# Substitutions in an antibody Fv against a CXXX repeat peptide modification system protein

The target is the CXXX repeat peptide modification system protein from Eubacteriales: MMNHIKVGKVTVAEKNFMLPIYNRRASLEELILTVSEKVHPDLYGKINNDLASTRIEYDNWWQKMQQKYSWKVNQNGYWIMDFNTCEVMLNEECEQANV

Starting Fv, with each chain numbered sequentially: VH: EVQLQQSGAELVRAGSSVKMSCKASGYFFTRAEMNWVKQRPGQGLEWIGYITPEKGLAKYNEKFKGKTTLTVDKSSSTAYMQLRSLTSEDSAVYFCARPRRGPGSSGLAYWGQGTTLTVSS VL: DISMTQGTSSLSARLGDRVTISCRASQDISSYVNWYQQKPDGTVSLLIYYASNLASGVPSRFSGSGSGTDYSLTISTLEQEDIATYFCQQSYGVPRTFGGGTKLEIK

Structure prediction before any mutation:
Amino acid sequence: MMNHIKVGKVTVAEKNFMLPIYNRRASLEELILTVSEKVHPDLYGKINNDLASTRIEYDNWWQKMQQKYSWKVNQNGYWIMDFNTCEVMLNEECEQANV
Amino acid sequence: EVQLQQSGAELVRAGSSVKMSCKASGYFFTRAEMNWVKQRPGQGLEWIGYITPEKGLAKYNEKFKGKTTLTVDKSSSTAYMQLRSLTSEDSAVYFCARPRRGPGSSGLAYWGQGTTLTVSS
Amino acid sequence: DISMTQGTSSLSARLGDRVTISCRASQDISSYVNWYQQKPDGTVSLLIYYASNLASGVPSRFSGSGSGTDYSLTISTLEQEDIATYFCQQSYGVPRTFGGGTKLEIK
């Protein structure tokens, strides 16, 4: 269903910049699922705000990479990075999404 | 082709609630957040918030937090916005919009046709 | 909140003119600005993302520029179909905010 197509690489320094942002976003996404907004509204709000800000940093890094490397953009795909190799792949979702 | 089809115009009384819909097609519904934007007659655009369909997590512009509730139904690829305690200030056109896919997905590339809400006293 | 100010709410120009619409952010937004066109029928479309990237299907007479707090949208040769209201929008922070809009008319 998914096709992985290598589109390029980033530098180690670029990967090192993104890695903590990626990890923070993943951690906040897991954390927010464990907190009830009704029971802990202030804590939930802080997590949700931090997640929103971290998602912006995540998207901004990808915008900078697209501008630098001019990788082809696919309407129905998304890019992922292998943090060990610094390789960037385009994931194309299945043919059912090609409508 | 990505399409966002919004529900029809609503005429409702002040003090009531309304729920409008945005049906998405042409992409995996869970792969992009759904944004909502308000436009009062003759006015500019105002961002209400977004919802991430995979987990149902919403982020609101603080101005609209208590006025609005964003939800999704993943099985029908439909996003919903409920407005409560309606006043004349809520009379507006409401758009759903989806960002670009790929890096820099902050630009809203796909827009629904808008749902006109008229609140009567 | 980051405010976006479009210095002109209404602008008249002739067909074929070069038109520039400005937008200023209340803080540095590092080129995280998008531009939208709203046609008279209410249809909204994305023109420019990340300050200077042309969205898919948008005519090459449109361009975006700027940095820091100051950004602009330029139409190199105004055409009849460009009659619309133009909005800038920052995507640097939450909440995302729009400028007040610039209505473009033919004189």
């Amino acid at each position: 269903m998914m096709n992985h197509i290598k589109v390029g690489k980033v530098t180690v320094a670029e990967k090192n910049f993104m890695l903590p942002i990626y990890n923070r976003r993943a951690s906040l996404e897991e954390l927010i699922l464990t907190v009830s907004e009704k029971v802990h509204p202030d804590l939930y709000g802080k997590i949700n705000n931090d997640l929103a800000s971290t998602r912006i940093e995540y998207d901004n890094w990808w915008q900078k990479m697209q501008q630098k490397y001019s990788w082809k953009v696919n309407q129905n795909g998304y890019w992922i990075m292998d943090f060990n190799t610094c390789e960037v792949m385009l994931n194309e979702e299945c043919e059912q999404a090609n409508v | 082709e990505v399409q966002l089809q919004q529900s029809g115009a609503e005429l409702v009384r002040a003090g009531s609630s309304v729920k409008m819909s945005c049906k998405a097609s042409g992409y995996f519904f869970t792969r992009a957040e759904m944004n909502w934007v308000k436009q009062r007659p003759g006015q500019g655009l105002e961002w209400i918030g977004y919802i991430t369909p995979e987990k149902g997590l919403a982020k609101y512009n603080e101005k609209f937090k208590g006025k609005t509730t964003l939800t999704v139904d993943k099985s029908s690829s439909t996003a919903y916005m409920q407005l409560r305690s309606l006043t004349s200030e809520d009379s507006a056109v409401y758009f759903c919009a989806r960002p670009r896919r790929g890096p820099g997905s902050s630009g809203l590339a796909y827009w629904g046709q808008g749902t006109t809400l008229t609140v009567s006293s | 909140d980051i405010s976006m100010t479009q210095g002109t709410s209404s602008l008249s120009a002739r067909l074929g003119d070069r038109v520039t619409i400005s937008c200023r952010a209340s803080q540095d937004i590092s080129s995280y600005v998008n531009w939208y066109q709203q046609k008279p029928d209410g249809t909204v479309s994305l023109l420019i993302y990340y300050a200077s990237n042309l969205a898919s299907g948008v005519p090459s007479r449109f361009s975006g520029s700027g940095s820091g707090t100051d950004y602009s949208l330029t139409i190199s040769t105004l055409e009849q179909e460009d009659i619309a209201t133009y909005f800038c929008q920052q995507s640097y922070g939450v909440p995302r905010t729009f400028g007040g809009g610039t209505k473009l008319e033919i004189k």

All structures and binding effects described here come from computational prediction, not from experiment.

## Heavy L57→M + heavy G102→Y + light Y32→F + light Y92→P

Do these substitutions reduce predicted binding to the target?

Result: No, predicted binding holds about level, and the starting design remains the parent sequence. Heavy Y102 lies against target V73, N74, G77, Y78 and W79 and hydrogen-bonds to N74, where glycine only grazed G77. However, neighbouring heavy P103 loses its packing on target Q66 and W79, so gains and losses may cancel. Light F32 trades a hydrogen bond to target N60 for packing on K64, while heavy M57 and light P92 keep the old contacts.

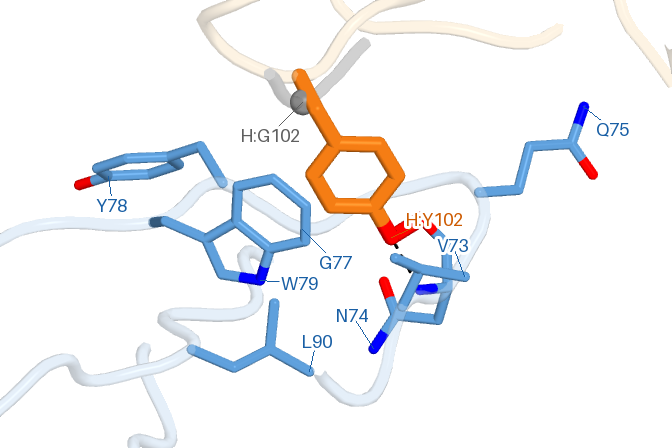
Heavy G102→Y, with the old residue in gray, the new in orange, and target residues including N74, Y78 and W79 in blue. These views use one predicted model apiece and draw its polar contacts as dashes; a bond that most other predictions lack is treated as absent in the text.

## Heavy R101→S + heavy G104→D + heavy Y110→G + light S91→L

Does this combination favour or disfavour binding?

Result: It strongly disfavours predicted binding and is dropped. The variant has no reliable docked position. Plausible costs include the salt bridge from heavy R101 to target E93 and the hydrogen bond from heavy Y110 to target Q75.

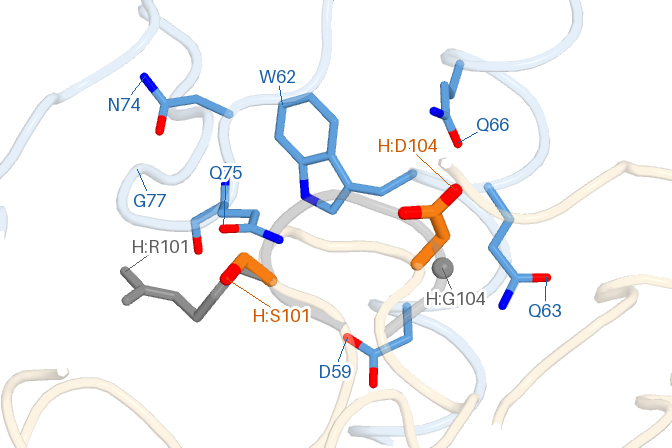
Heavy R101→S + heavy G104→D overlaid on the parent pose, near target D59, Q63 and Q75.

## Heavy Y27→H + heavy F28→V + heavy R31→H + heavy G104→F

What do these substitutions do to affinity for the target?

Result: They lower predicted affinity sharply, so the parent sequence stays. The complex cannot be modelled with confidence. Mostly neutral histidine probably cannot replace heavy R31 in its salt bridge with target E93, and phenylalanine may not fit where the heavy G104 backbone hydrogen-bonds to target Q63.

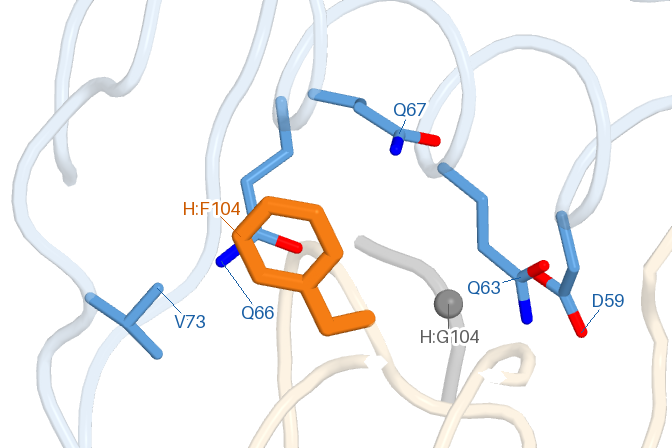
Heavy G104→F overlaid on the parent pose, near target Q63, Q66 and Q67.

## Light Y32→F

Is the light Y32→F variant predicted to bind more strongly?

Result: Yes, it appears to bind more strongly, and it becomes the parent sequence. Removing the hydroxyl costs a hydrogen bond to the target N60 backbone, but the ring still rests on N60 and Q63 and now reaches K64. Light N53 also gains a hydrogen bond to target Q67. A plain ring seems to suit the carbon portions of these helix side chains, a benefit the accompanying substitutions presumably offset in the first variant.

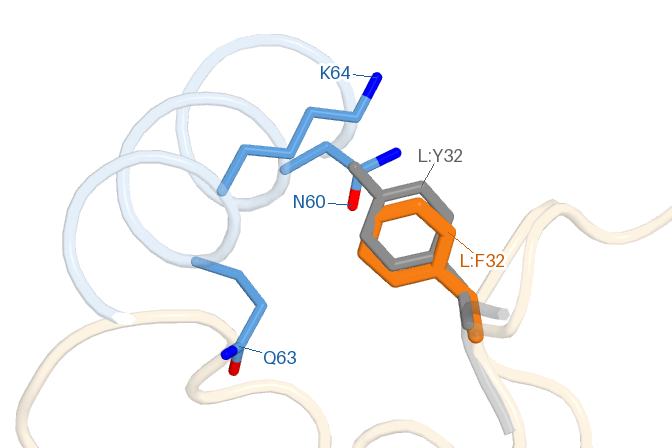
Light Y32→F beside target N60, Q63 and K64.

## Light F32→T

Is light F32→T affinity-enhancing, affinity-reducing or neutral?

Result: Affinity-reducing in the prediction, so light F32 stays. Threonine only grazes target N60 and appears too short to cover Q63 and K64. The hydrogen bond from light N53 to target Q67 also disappears, and new polar contacts from heavy R31 and R101 do not compensate.

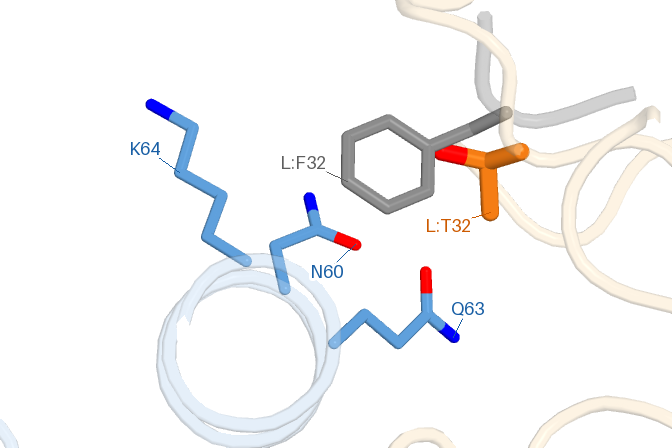
Light F32→T beside target N60, Q63 and K64.

## Heavy A58→G

Does heavy A58→G reduce binding to the target?

Result: Yes, it reduces predicted binding and is not kept. The backbone hydrogen bond to target N48 survives, so the contacts do not explain the loss. Glycine may loosen this segment.

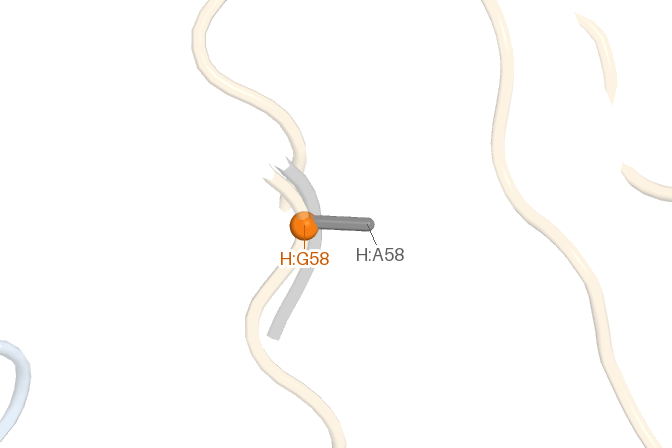
Heavy A58→G, with no target residue near enough to draw.

## Heavy F28→L + heavy R101→Y + heavy G104→Y + light Y50→W

Does this set favour or disfavour binding?

Result: It greatly disfavours modelled binding and is discarded. No dependable pose emerges. In the parent sequence, heavy R101 meets the target loop at Q75–G77, and light Y50 lies on target Q63 and Q67. New rings there or at heavy G104 may disrupt the fit.

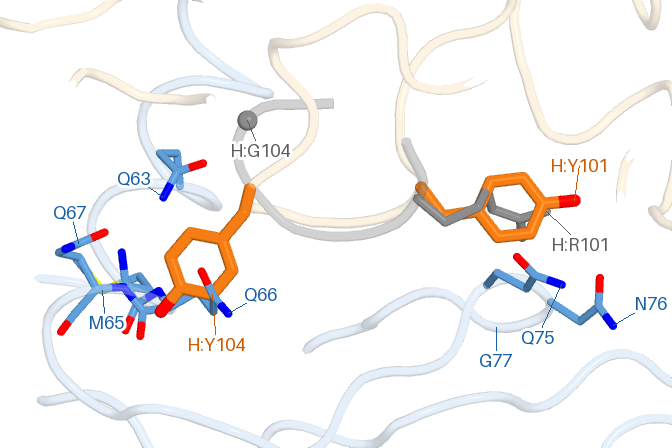
Heavy R101→Y + heavy G104→Y overlaid on the parent pose, near target Q63, Q66, Q75 and N76.

## Light S91→Y

What does light S91→Y do to affinity?

Result: It lowers predicted affinity steeply, and serine stays. Light S91 only brushes target I56, yet tyrosine leaves the docking uncertain. A large ring may crowd the surrounding binder loops.

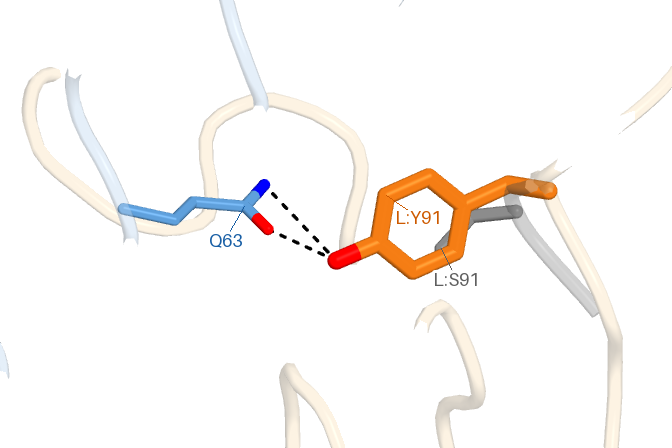
Light S91→Y near target Q63.

## Heavy F28→L

Is the heavy F28→L variant predicted to bind more strongly?

Result: No, it appears comparable, and the parent sequence is unchanged. Phenylalanine spans target E93 through Q96, whereas leucine touches only E93. The ring's extra reach seems to contribute little.

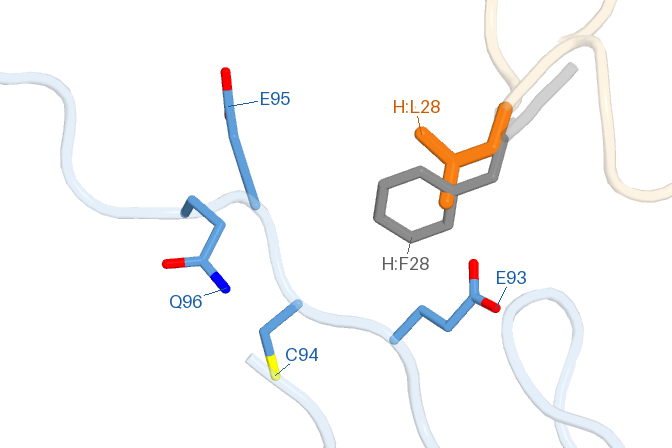
Heavy F28→L beside target E93, C94, E95 and Q96.

## Heavy R31→Y + heavy Y110→E + light Y50→R + light N53→V

Is this variant affinity-enhancing, affinity-reducing or neutral?

Result: Strongly affinity-reducing as computed, and not carried forward. Its placement is unreliable, but the new side chains cannot reproduce the salt bridge from heavy R31 to target E93 or the hydrogen bond from light N53 to target Q67. Losing the light Y50 ring may add to the cost.

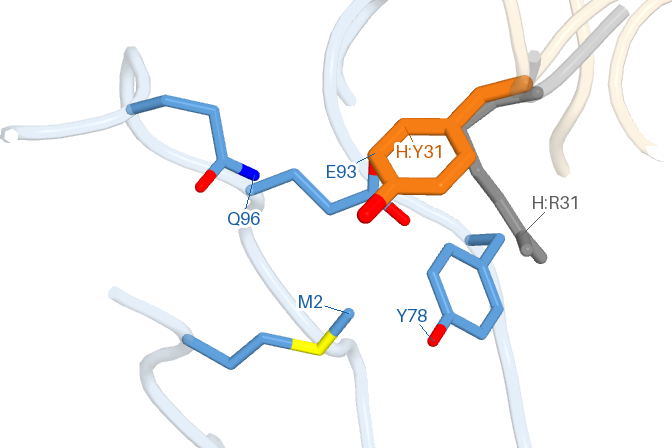
Heavy R31→Y overlaid on the parent pose, near target Y78, E93 and Q96.

## Heavy Y50→H + heavy R98→K + light F32→Y + light Y49→R

Do these substitutions reduce binding?

Result: Yes, predicted binding falls greatly, and the parent sequence stands. No trustworthy pose is found. The starting design docks with light Y32, so that reversion is unlikely to be the whole cause. Disturbing the hydrogen bond from heavy Y50 to target R55, or adding charge at light framework position 49, may contribute.

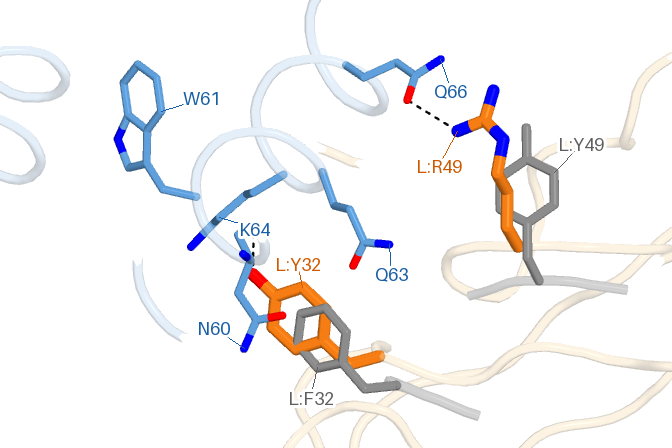
Light F32→Y + light Y49→R near target N60, Q63 and K64.

## Heavy G26→A + heavy R31→N + light Y50→F + light R96→F

Does this combination favour or disfavour binding?

Result: It disfavours predicted binding and is set aside. Heavy N31 loses arginine's packing on target Y78 and salt bridge with E93, a likely cost that is not tested alone. Light F50 preserves the packing on target Q63 and Q67, and light F96 settles against target I56, without rescuing the variant.

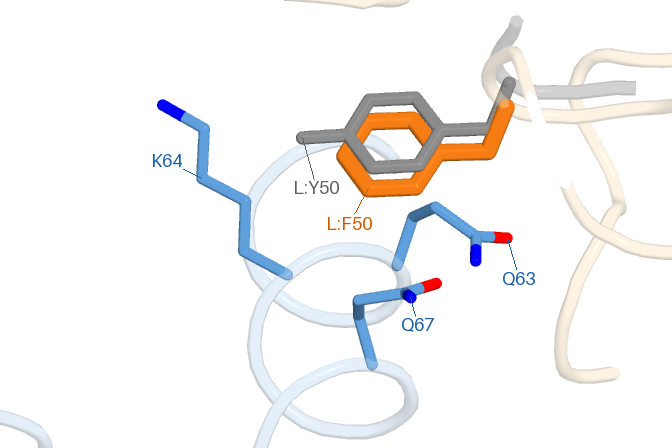
Light Y50→F beside target Q63, K64 and Q67.

## Heavy G102→P

What does heavy G102→P do to affinity?

Result: It raises predicted affinity and joins the parent sequence. Glycine scarcely reaches target W79, while proline nestles against G77, Y78 and W79, although heavy R101 stops packing on target Q75. Tyrosine covers this patch in the first variant, among other substitutions, with no net gain, so proline's compactness or rigidity may matter.

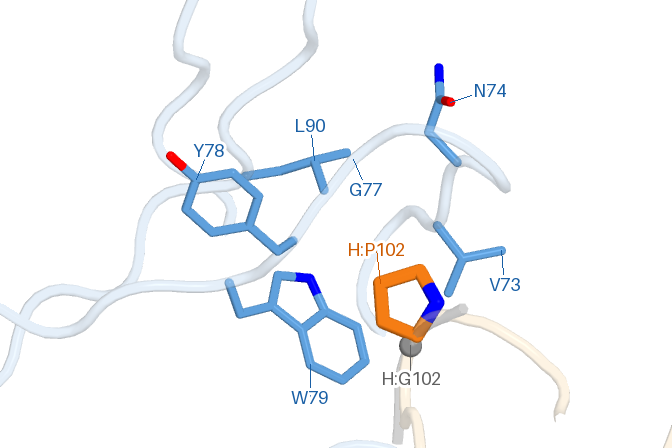
Heavy G102→P beside target G77, Y78 and W79.

## Light S91→Y with heavy P102 in place

Is light S91→Y predicted to strengthen binding in this parent sequence?

Result: No, the variant appears to bind more weakly and is dropped. This time it docks, but tyrosine merely skims target I56 and N60, as serine does, along with Q63. These contacts do not explain the loss, though crowding within the binder remains plausible.

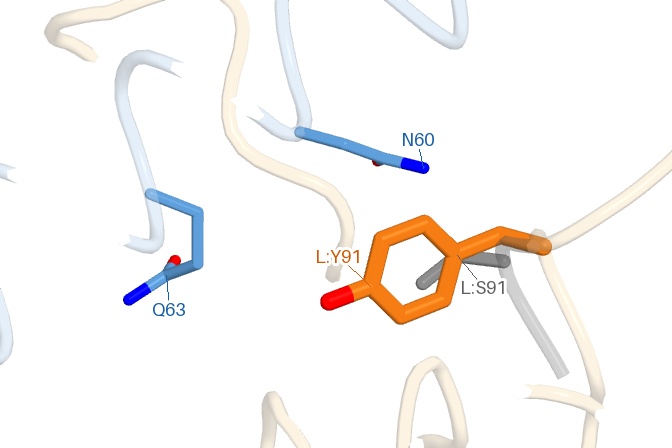
Light S91→Y near target N60 and Q63.

## Heavy F28→N + heavy Y50→N + heavy P103→T + heavy S105→K

Is this variant affinity-enhancing, affinity-reducing or neutral?

Result: Severely affinity-reducing in the prediction, so the parent sequence stays. With no credible pose, the cause is uncertain. Candidates include losing the fit of heavy P103 against target W62, Q63 and W79, and the hydrogen bond from heavy Y50 to target R55.

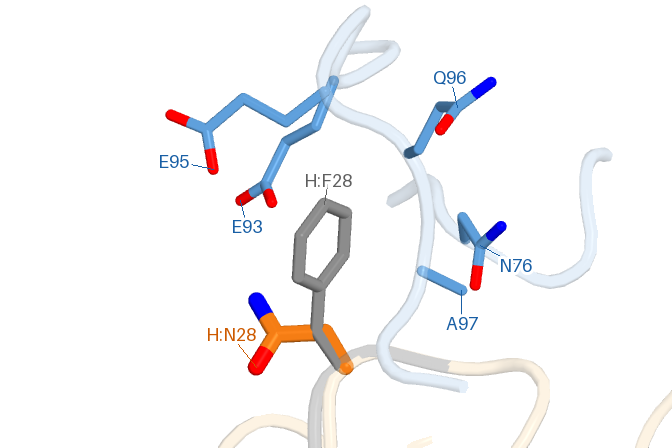
Heavy F28→N overlaid on the parent pose, near target N76, E93 and Q96.

## Light R96→W

Does light R96→W reduce binding?

Result: No, predicted binding holds, and arginine is retained. Both side chains make only glancing contact with target I56, which may be why such different chemistry matters so little.

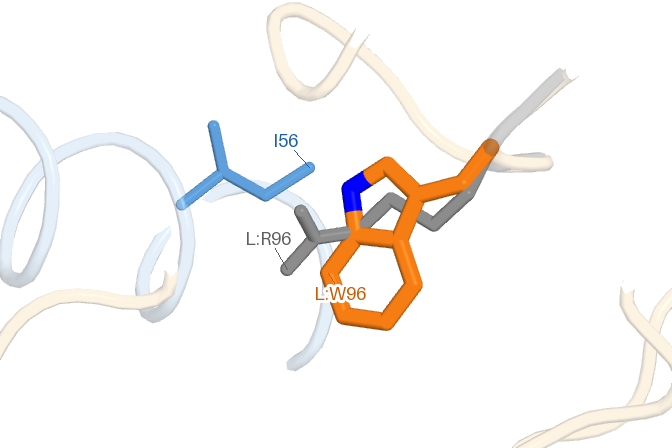
Light R96→W near target I56.

## Heavy T52→D + heavy K55→L + light S30→D + light Y92→S

Does this set favour or disfavour binding?

Result: It favours predicted binding and is carried forward. Light D30 forms a salt bridge with target K64, and heavy D52 forms one with target R55, where the old residues made little or no contact. Target R55 in turn loses its bonds to heavy E33 and Y50, and heavy D52 sits near the like-charged target E29. Heavy L55 leans on target E29, whereas lysine touched L33, and light S92 remains peripheral. The new charge pairs plausibly drive the gain, but no substitution is isolated.

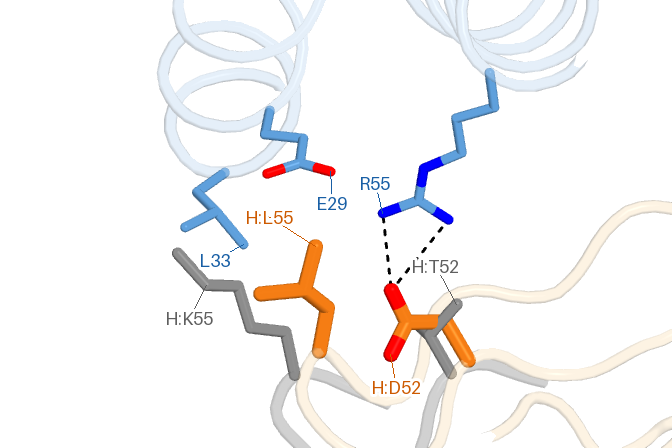
Heavy K55→L + heavy T52→D near target E29, L33 and R55.

## What this target wants from a binder

The best design carries heavy T52→D + heavy K55→L + heavy G102→P + light S30→D + light Y32→F + light Y92→S and is predicted to bind far better than the start.

Its sequence is: VH: EVQLQQSGAELVRAGSSVKMSCKASGYFFTRAEMNWVKQRPGQGLEWIGYIDPELGLAKYNEKFKGKTTLTVDKSSSTAYMQLRSLTSEDSAVYFCARPRRPPGSSGLAYWGQGTTLTVSS VL: DISMTQGTSSLSARLGDRVTISCRASQDIDSFVNWYQQKPDGTVSLLIYYASNLASGVPSRFSGSGSGTDYSLTISTLEQEDIATYFCQQSSGVPRTFGGGTKLEIK

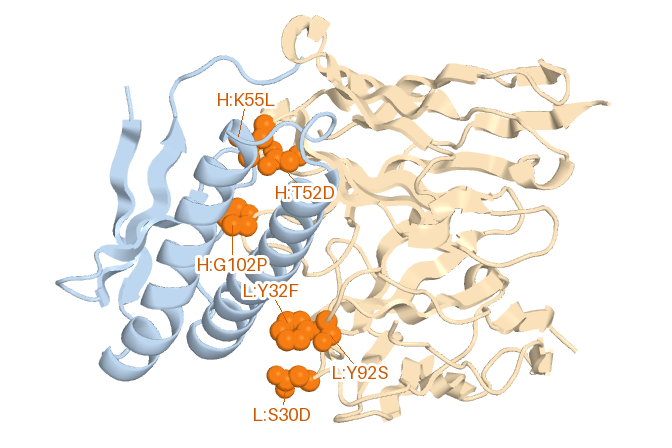
The final complex, with the target pale blue, the binder pale orange, and side chains that differ from the start as orange spheres.

The predictions most clearly favour phenylalanine at light 32, against target N60, Q63 and K64, and proline at heavy 102, against target W79. As part of a group, they also favour aspartates at light 30 and heavy 52, facing target K64 and R55.

Retained residues complete the modelled interface. Heavy R31 and R101 supply positive charge for target E93 and D59, and heavy P103 fits against target W62 and W79. Light Y50 and N53 offer a ring and a hydrogen bond to target Q67, while heavy L57, A58 and K59 meet target I32, N48 and N49.

The predictions disfavour threonine at light 32, glycine at heavy 58 and tyrosine at light 91. Every variant replacing heavy R31, Y50, R101, P103 or G104, or light Y50, also fares worse, though always alongside other substitutions. Leucine at heavy 28 and tryptophan at light 96 are tolerated but bring no predicted gain.